# Mutating a nanobody against a Parvularcula HIT domain protein

The surface this nanobody covers is mostly helical. Two stretches of the target, a HIT domain-containing protein from Parvularcula, form an alanine-rich patch that also includes a valine, a cysteine, a lysine and an aspartate.

Target sequence: MTDLSDWQLDARLAAEAKSAAELELCRILLRDEHRFPWVVLVPRRANLSESFDLNDPDRALLWGEVDAVAAALKAVTGAAKINIAAFGNMVPQLHIHIVARSPEDPAWPGSAVGWATPEPYSSAPSFWADLLACLNLSER

Starting nanobody: DVQLQASGGGSVQAGGSLRLSCVASQNNINFKAMGWYRQVPGSQRERVALIVGSNTRYAGSVEGRFTISRDNAKNSIYLQMNNLKPEDSAVYYCRAFKKRLYWGQGTQVTVSS

Predicted complex (target, then binder):
Amino acid sequence: MTDLSDWQLDARLAAEAKSAAELELCRILLRDEHRFPWVVLVPRRANLSESFDLNDPDRALLWGEVDAVAAALKAVTGAAKINIAAFGNMVPQLHIHIVARSPEDPAWPGSAVGWATPEPYSSAPSFWADLLACLNLSER
Amino acid sequence: DVQLQASGGGSVQAGGSLRLSCVASQNNINFKAMGWYRQVPGSQRERVALIVGSNTRYAGSVEGRFTISRDNAKNSIYLQMNNLKPEDSAVYYCRAFKKRLYWGQGTQVTVSS
């Protein structure tokens, strides 16, 4: 019997997002933190806490989407580096941070993840619209 | 593999104009994002212009003077540079994105006062 349970985004990840869009596998979340261009990819599969819990096709799709989003984010922001990280100690639902970094950002050279309490955007950042156009996506 | 060839650099007096071109080596590549960057010795490359879909973005220092455009039929992007200033002197690079990033080789722009 195939499991028919729907995937659901963890409420804590949803609360931290200003906007969202959907790839084939992942939902992309715009992290509501104006000091860093920061997105979060959440694969839309139930009961995942680790990337190795995905079957082989979905695991390949996950990292393909992570790489495509990371390269597009670098292209549209002009960032010096991209950071990619997974942290699940507080929110166990599998999610991948993709953060554009520069030597001028306030957390350099440390991690932006966990660095400070988020400071929300006052208006939609232009990099988000550019990223979605680059990936041929629309807001959810 | 895709290669980008930038050209059109040269020397010009302040107030002059130049048009840079960047041509992709493979036919019929539909890049999703394209841009121009510039670099002076000892500094990082800075983005001068970006085109994504129908949207264009410019560095504040060049807005109103530079125009990015593309010709998809020729696999080319252009940078029209008007009212050039000595501080615009740099090596200019094109960059394009489709699934990954591609860089062109630089073309020198020198603006004399």

Numbering runs sequentially along each chain and follows no antibody scheme. Every structure and outcome here is a computer prediction, with no experiment behind it.

At the start, the binder's CDR3 covers the target helix around A75, while CDR2 reaches target V76, D130, A133 and C134. Each design is made from, and compared with, the best one so far, which I call the template.

## 1. N55D and L101M

If N55D and L101M are made, binding is likely to be poorer. In the template, CDR2 residue N55 grazes target D130, and CDR3 residue L101 rests on target K74 and A75. The mutant cannot be placed reliably. An aspartate beside D130 may be repelled, and methionine may fit less snugly, but the two effects cannot be separated.

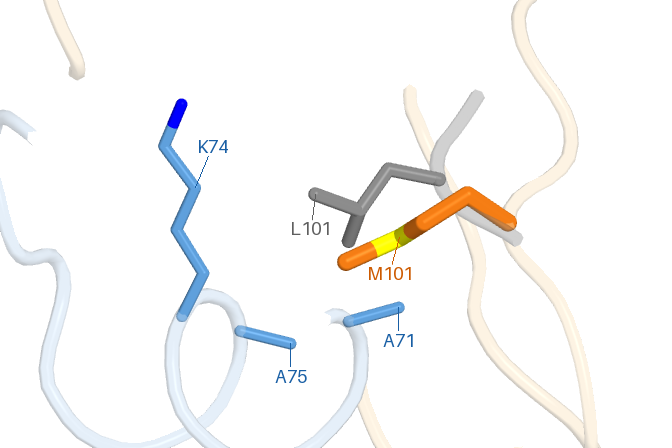
L101M beside target A71, K74 and A75, with the old side chain gray, the new one orange and target residues blue. The close-ups each come from a single predicted structure, whose polar contacts are dashed; the discussion ignores those that don't recur across predictions.

## 2. F97S and K99F

With F97S and K99F, both in CDR3, predicted binding suffers. Binder F97 covers target A71, A72, A75 and C134, whereas K99 only brushes target A68 and A71. No convincing complex emerges. Serine probably leaves the alanines uncovered, and a ring at the edge of the site may be unable to compensate.

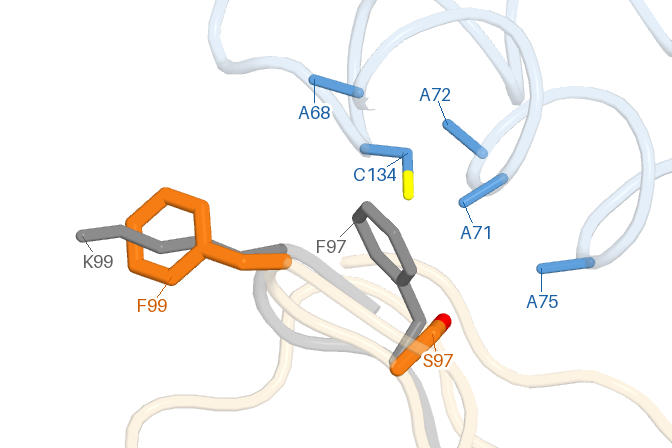
F97S and K99F laid onto the template's pose, with target A68, A71, A72, A75 and C134.

## 3. K32L

K32L comes back with predicted affinity down. This CDR1 lysine lies against target C134, and with leucine the binding mode becomes uncertain. A hydrophobic residue sounds suitable next to cysteine, but lysine's long, unbranched chain or its charge may matter here.

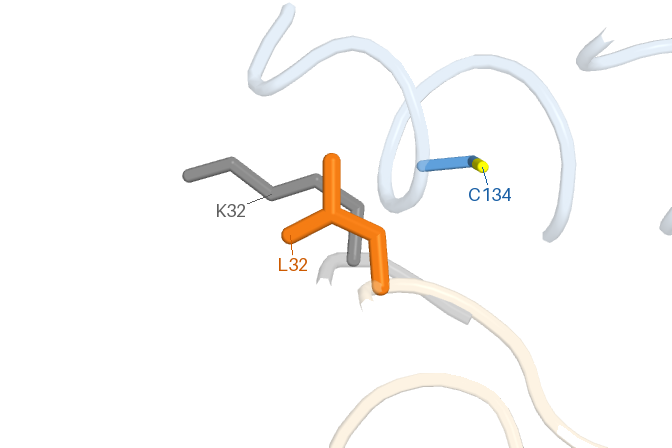
K32L next to target C134.

## 4. F97L

In silico, F97L should raise affinity substantially. Leucine keeps the contacts with target A71, A72 and A75 while giving up C134. Elsewhere, binder N55 gains a hydrogen bond to target D130, and binder R95 loses its bond to the backbone of target K74, ending up near that lysine's positive charge.

My reading is that the alanines need hydrophobic cover, and leucine supplies it while letting the binder settle better than the ring does. This design becomes the template.

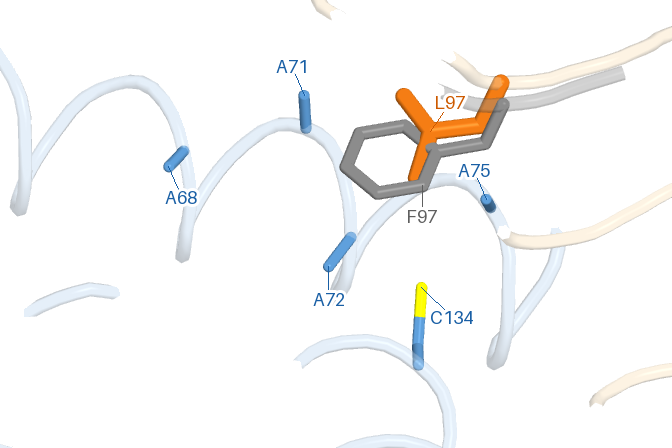
F97L among target A68, A71, A72, A75 and C134.

## 5. R95H

For R95H, the computed outcome against the template is a large loss. The CDR3 arginine sits close to target K74, so removing it relieves a like-charge pairing, but histidine only skims target A75. Binder Y37, Q44 and V52 pick up contacts with target G78, P103 and D130, respectively, without rescuing the design. Arginine's reach may be worth more than its charge costs.

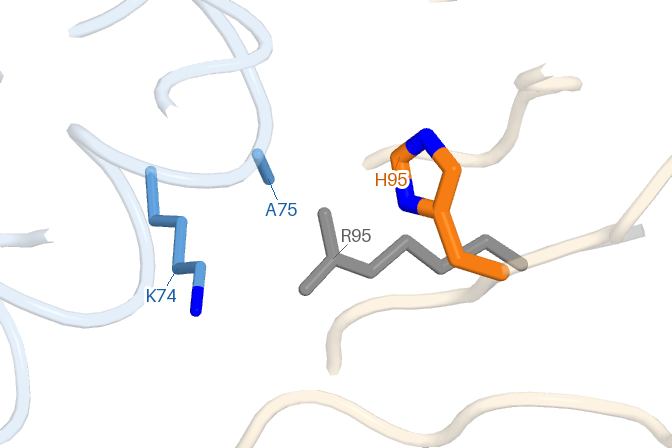
R95H near target K74 and A75.

## 6. L101I

Make L101I, and binding is likely to be far poorer. Leucine sits against target K74 and A75, while the isoleucine version finds no dependable placement. The two residues are equal in size and both hydrophobic, which points to shape: branching next to the backbone may spoil the fit against the helix.

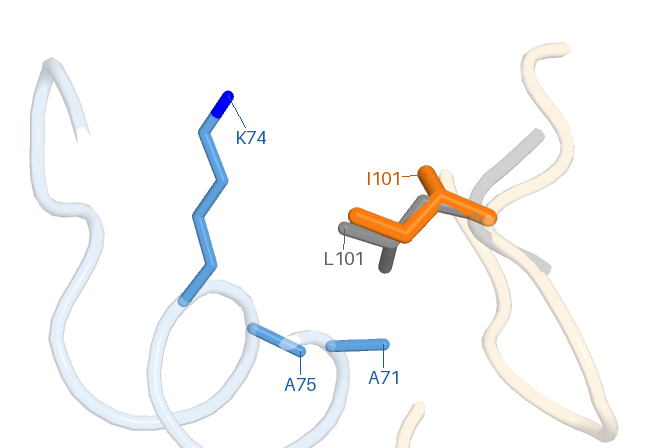
L101I with target A71, K74 and A75.

## 7. N55W

As for N55W, modelled binding suffers badly. The template's asparagine hydrogen-bonds to target D130, and the mutant has no well-defined bound position. Tryptophan is probably too bulky for a spot that suits a small, neutral, polar side chain.

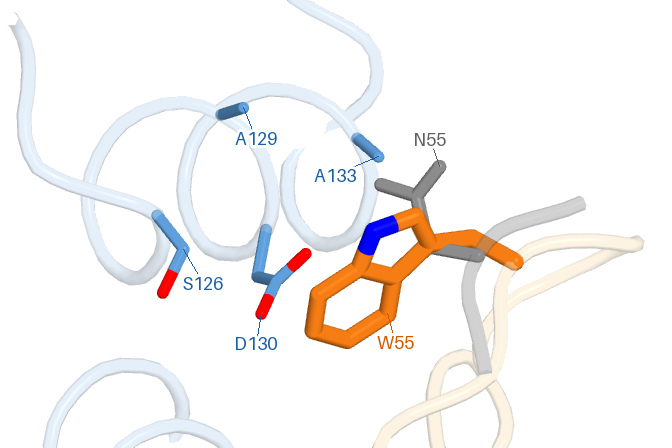
N55W laid onto the template's pose, with target S126, A129, D130 and A133.

## 8. R57T and R95N

The pair R57T and R95N sends predicted affinity sharply down. Binder R57, in CDR2, leans on target D130 and forms a salt bridge with it, while R95 lies near target K74. The mutant's contacts are too uncertain to read. Threonine cannot replace the salt bridge, a plausible cause, although replacing R95 alone is also costly in design 5.

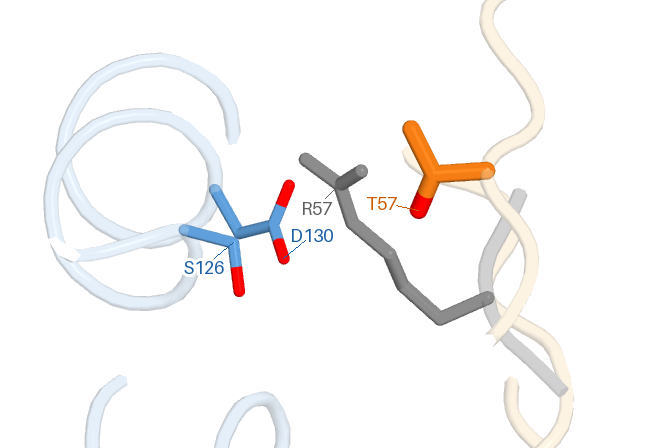
R57T beside target S126 and D130.

## 9. G53K and K98D

By calculation, G53K with K98D should raise affinity. Neither original residue has a steady contact with the target. The new CDR2 lysine lies against target A133 and hydrogen-bonds to N136, a natural job for a hydrocarbon stem with a polar tip. D98, in CDR3, still has no lasting contact, and binder N55 loses its bond to target D130.

K53 looks like the contributor, but neither mutation is tested alone. Both enter the template.

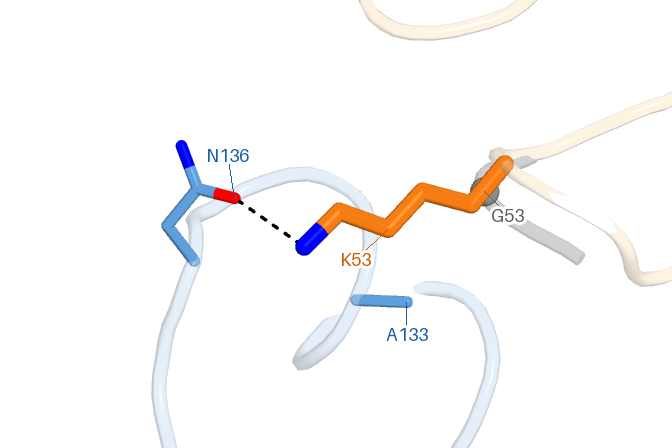
G53K with target A133 and N136.

## 10. K32M and L50V

Set against the template, K32M with L50V is a large predicted loss. Binder K32 now touches target C134 only lightly, while L50 in CDR2 presses on target V76. No trustworthy complex results. Valine may be too short to reach V76, and removing the lysine could also hurt, as in design 3.

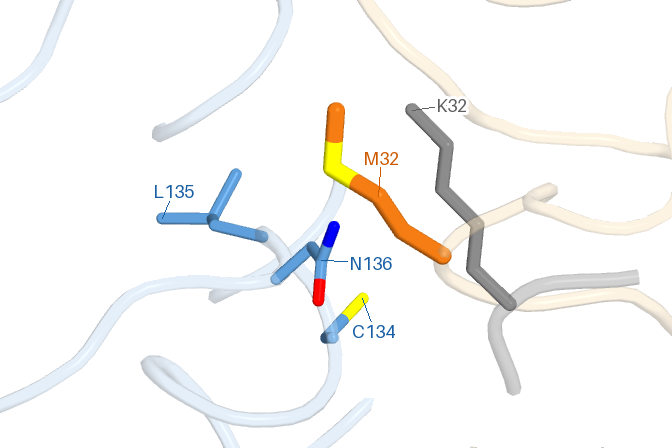
K32M near target C134, L135 and N136.

## 11. K99R and L101E

If K99R and L101E go in, expect much poorer binding. Binder K99 just brushes target A71, and L101 covers target K74 and A75. Glutamate might seem a good partner for K74, yet the mutant cannot be positioned with confidence. Position 101 probably needs nonpolar contact with the lysine's stem and the alanine, though K99R may share the blame.

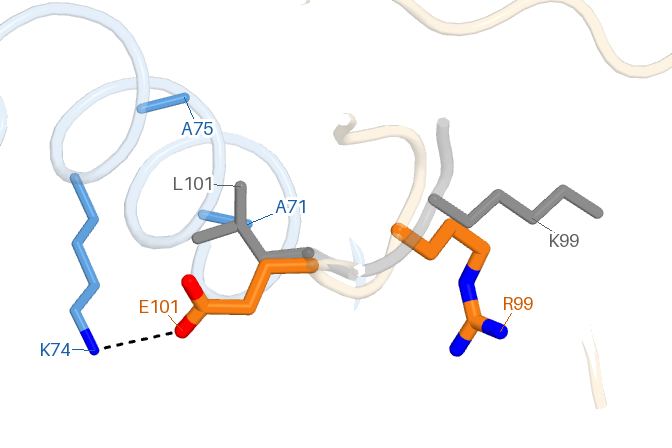
L101E and K99R with target A71, K74 and A75.

## 12. S54E

With S54E, predicted binding is essentially unaffected. Neither serine nor glutamate at this CDR2 position makes steady contact with the target, which probably explains why the added charge is tolerated. The template keeps serine.

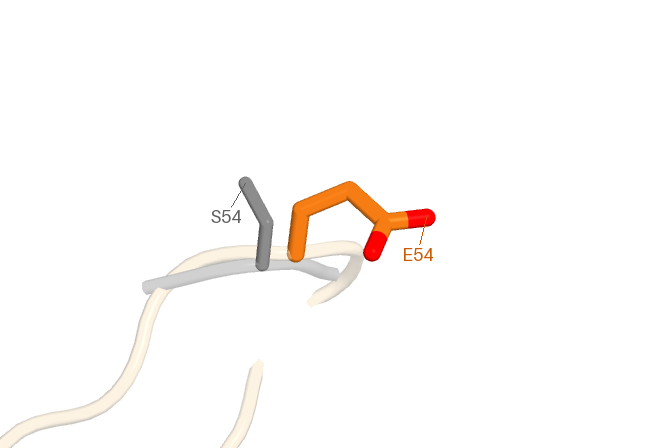
S54E, with no target residue close enough to draw.

## 13. L50Q and V52P

L50Q plus V52P takes computed affinity far down. In the template, these CDR2 residues make hydrophobic contacts, L50 with target V76 and V52 with target A133 and C134. The mutant lacks a credible binding mode. Glutamine would put a polar group against a valine, and proline may distort the backbone, so either could be responsible.

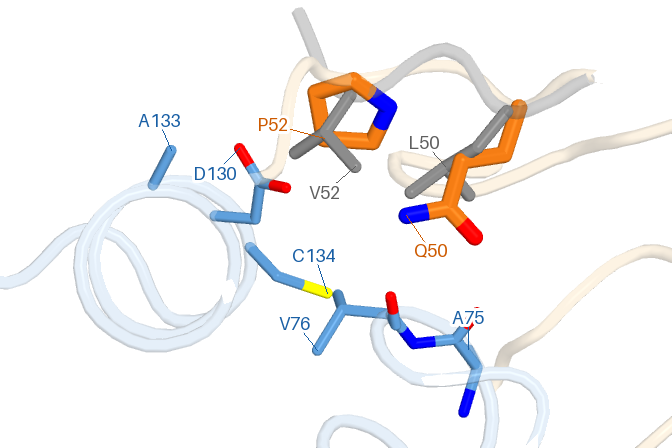
V52P and L50Q laid onto the template's pose, with target A75, V76, D130, A133 and C134.

## 14. T56L and R100K

In silico, T56L with R100K should raise affinity. Neither position, in CDR2 and CDR3 respectively, holds a steady target contact before or after. However, binder K53 gains a hydrogen bond to the backbone of target A133, and binder N55 regains its bond to target D130.

An indirect effect on loop shape is possible, but the contacts do not show how it arises or from which mutation. Both are carried forward.

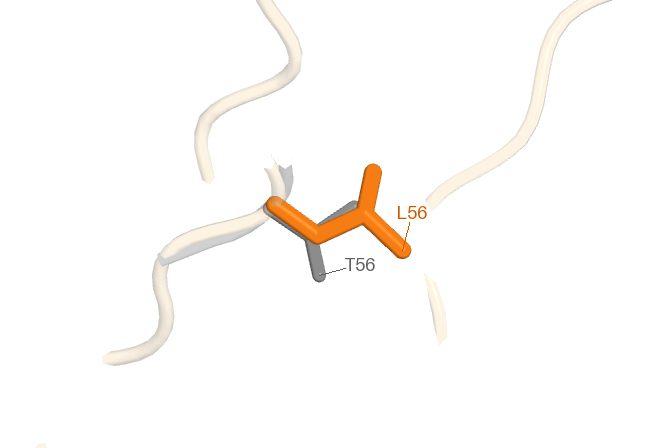
T56L, with no target residue near enough to show.

## 15. K53T and L101M

The modelled outcome for K53T and L101M is a heavy loss relative to the template. Threonine only grazes target A133, without lysine's hydrogen bonds to A133 and N136. Methionine contacts target A71 in place of K74 and A75.

The whole binder shifts. Its V52 leaves target A133 and C134, which now meet binder K32 and A33, and framework R47 bonds to the backbone of target A75. These substitute contacts apparently fall short.

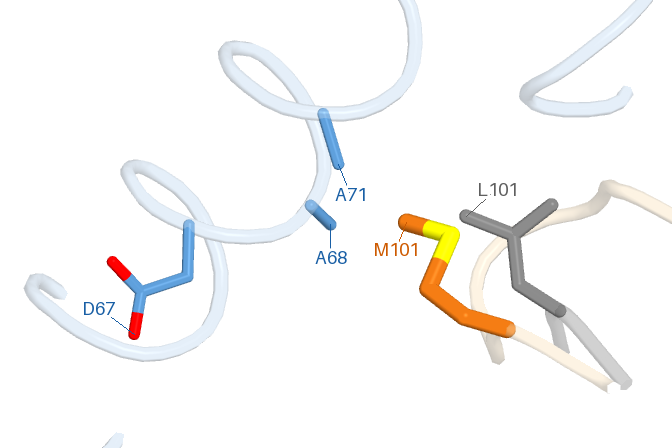
L101M with target D67, A68 and A71, the old binder laid onto the new pose.

## 16. R57N

If R57N is made, binding is likely to be far weaker. Arginine's salt bridge and packing with target D130 give way to an unresolved binding mode. Unlike design 8, this isolates position 57, and it suggests that a short polar residue cannot stand in for a long, positive one.

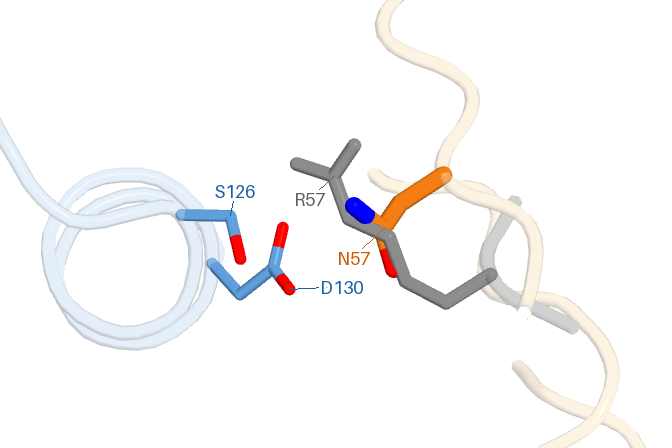
R57N beside target S126 and D130.

## 17. K53N and L101T

With K53N and L101T, predicted binding suffers greatly. Asparagine hardly reaches target A133 and lacks lysine's hydrogen bonds, while threonine loses hold of target K74 and A75. The binder shifts and gains the same substitute contacts as in design 15, as its V52 leaves target A133 and its L97 leaves target A71. Both new side chains may be too short, though their effects are not separated.

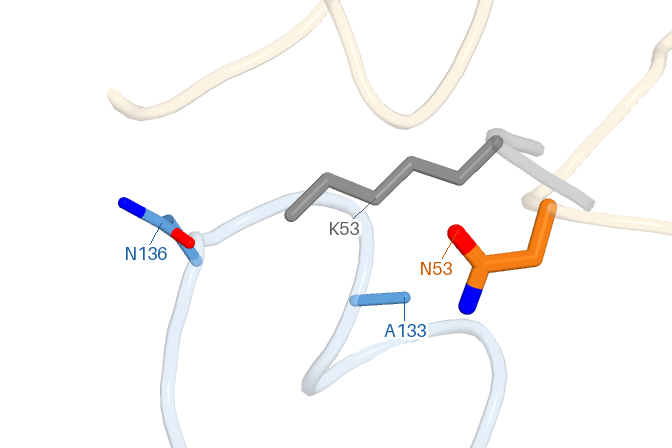
K53N with target A133 and N136.

## The best design and what the target wants

Design 14 is the best overall, carrying G53K, T56L, F97L, K98D and R100K. It is predicted to bind far better than the starting nanobody, with a confidently modelled interface.

Final sequence: DVQLQASGGGSVQAGGSLRLSCVASQNNINFKAMGWYRQVPGSQRERVALIVKSNLRYAGSVEGRFTISRDNAKNSIYLQMNNLKPEDSAVYYCRALDKKLYWGQGTQVTVSS

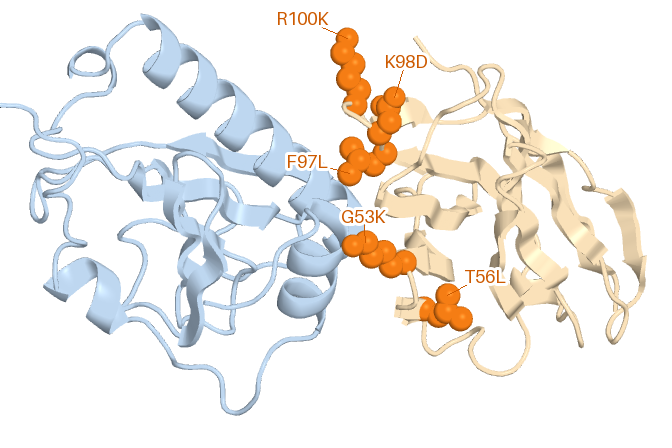
The final complex, with the target pale blue, the binder pale orange and side chains that differ from the start as orange spheres.

On the target helix bearing A71, A72, K74 and A75, the predictions favor leucines at binder positions 97 and 101. F97L is the only gain traced to a single mutation, and at 101 even isoleucine is strongly disfavored. Binder L50 and V52 extend the nonpolar cover to target V76, A133 and C134. From the framework, Y37 rests on target G78 and R47 bonds to the backbone of target V76.

Around target D130, A133 and N136, the predictions favor arginine at binder position 57 for the salt bridge and asparagine at 55. They also favor lysine at 53, though that evidence comes entirely from paired mutations. Binder K32 and R95 are worth keeping despite their unimpressive contacts, while position 54 tolerates glutamate.

The changes to avoid, by these predictions, are shortening the long basic side chains at the interface, putting bulk or negative charge at binder position 55, and making the hydrophobic contacts polar.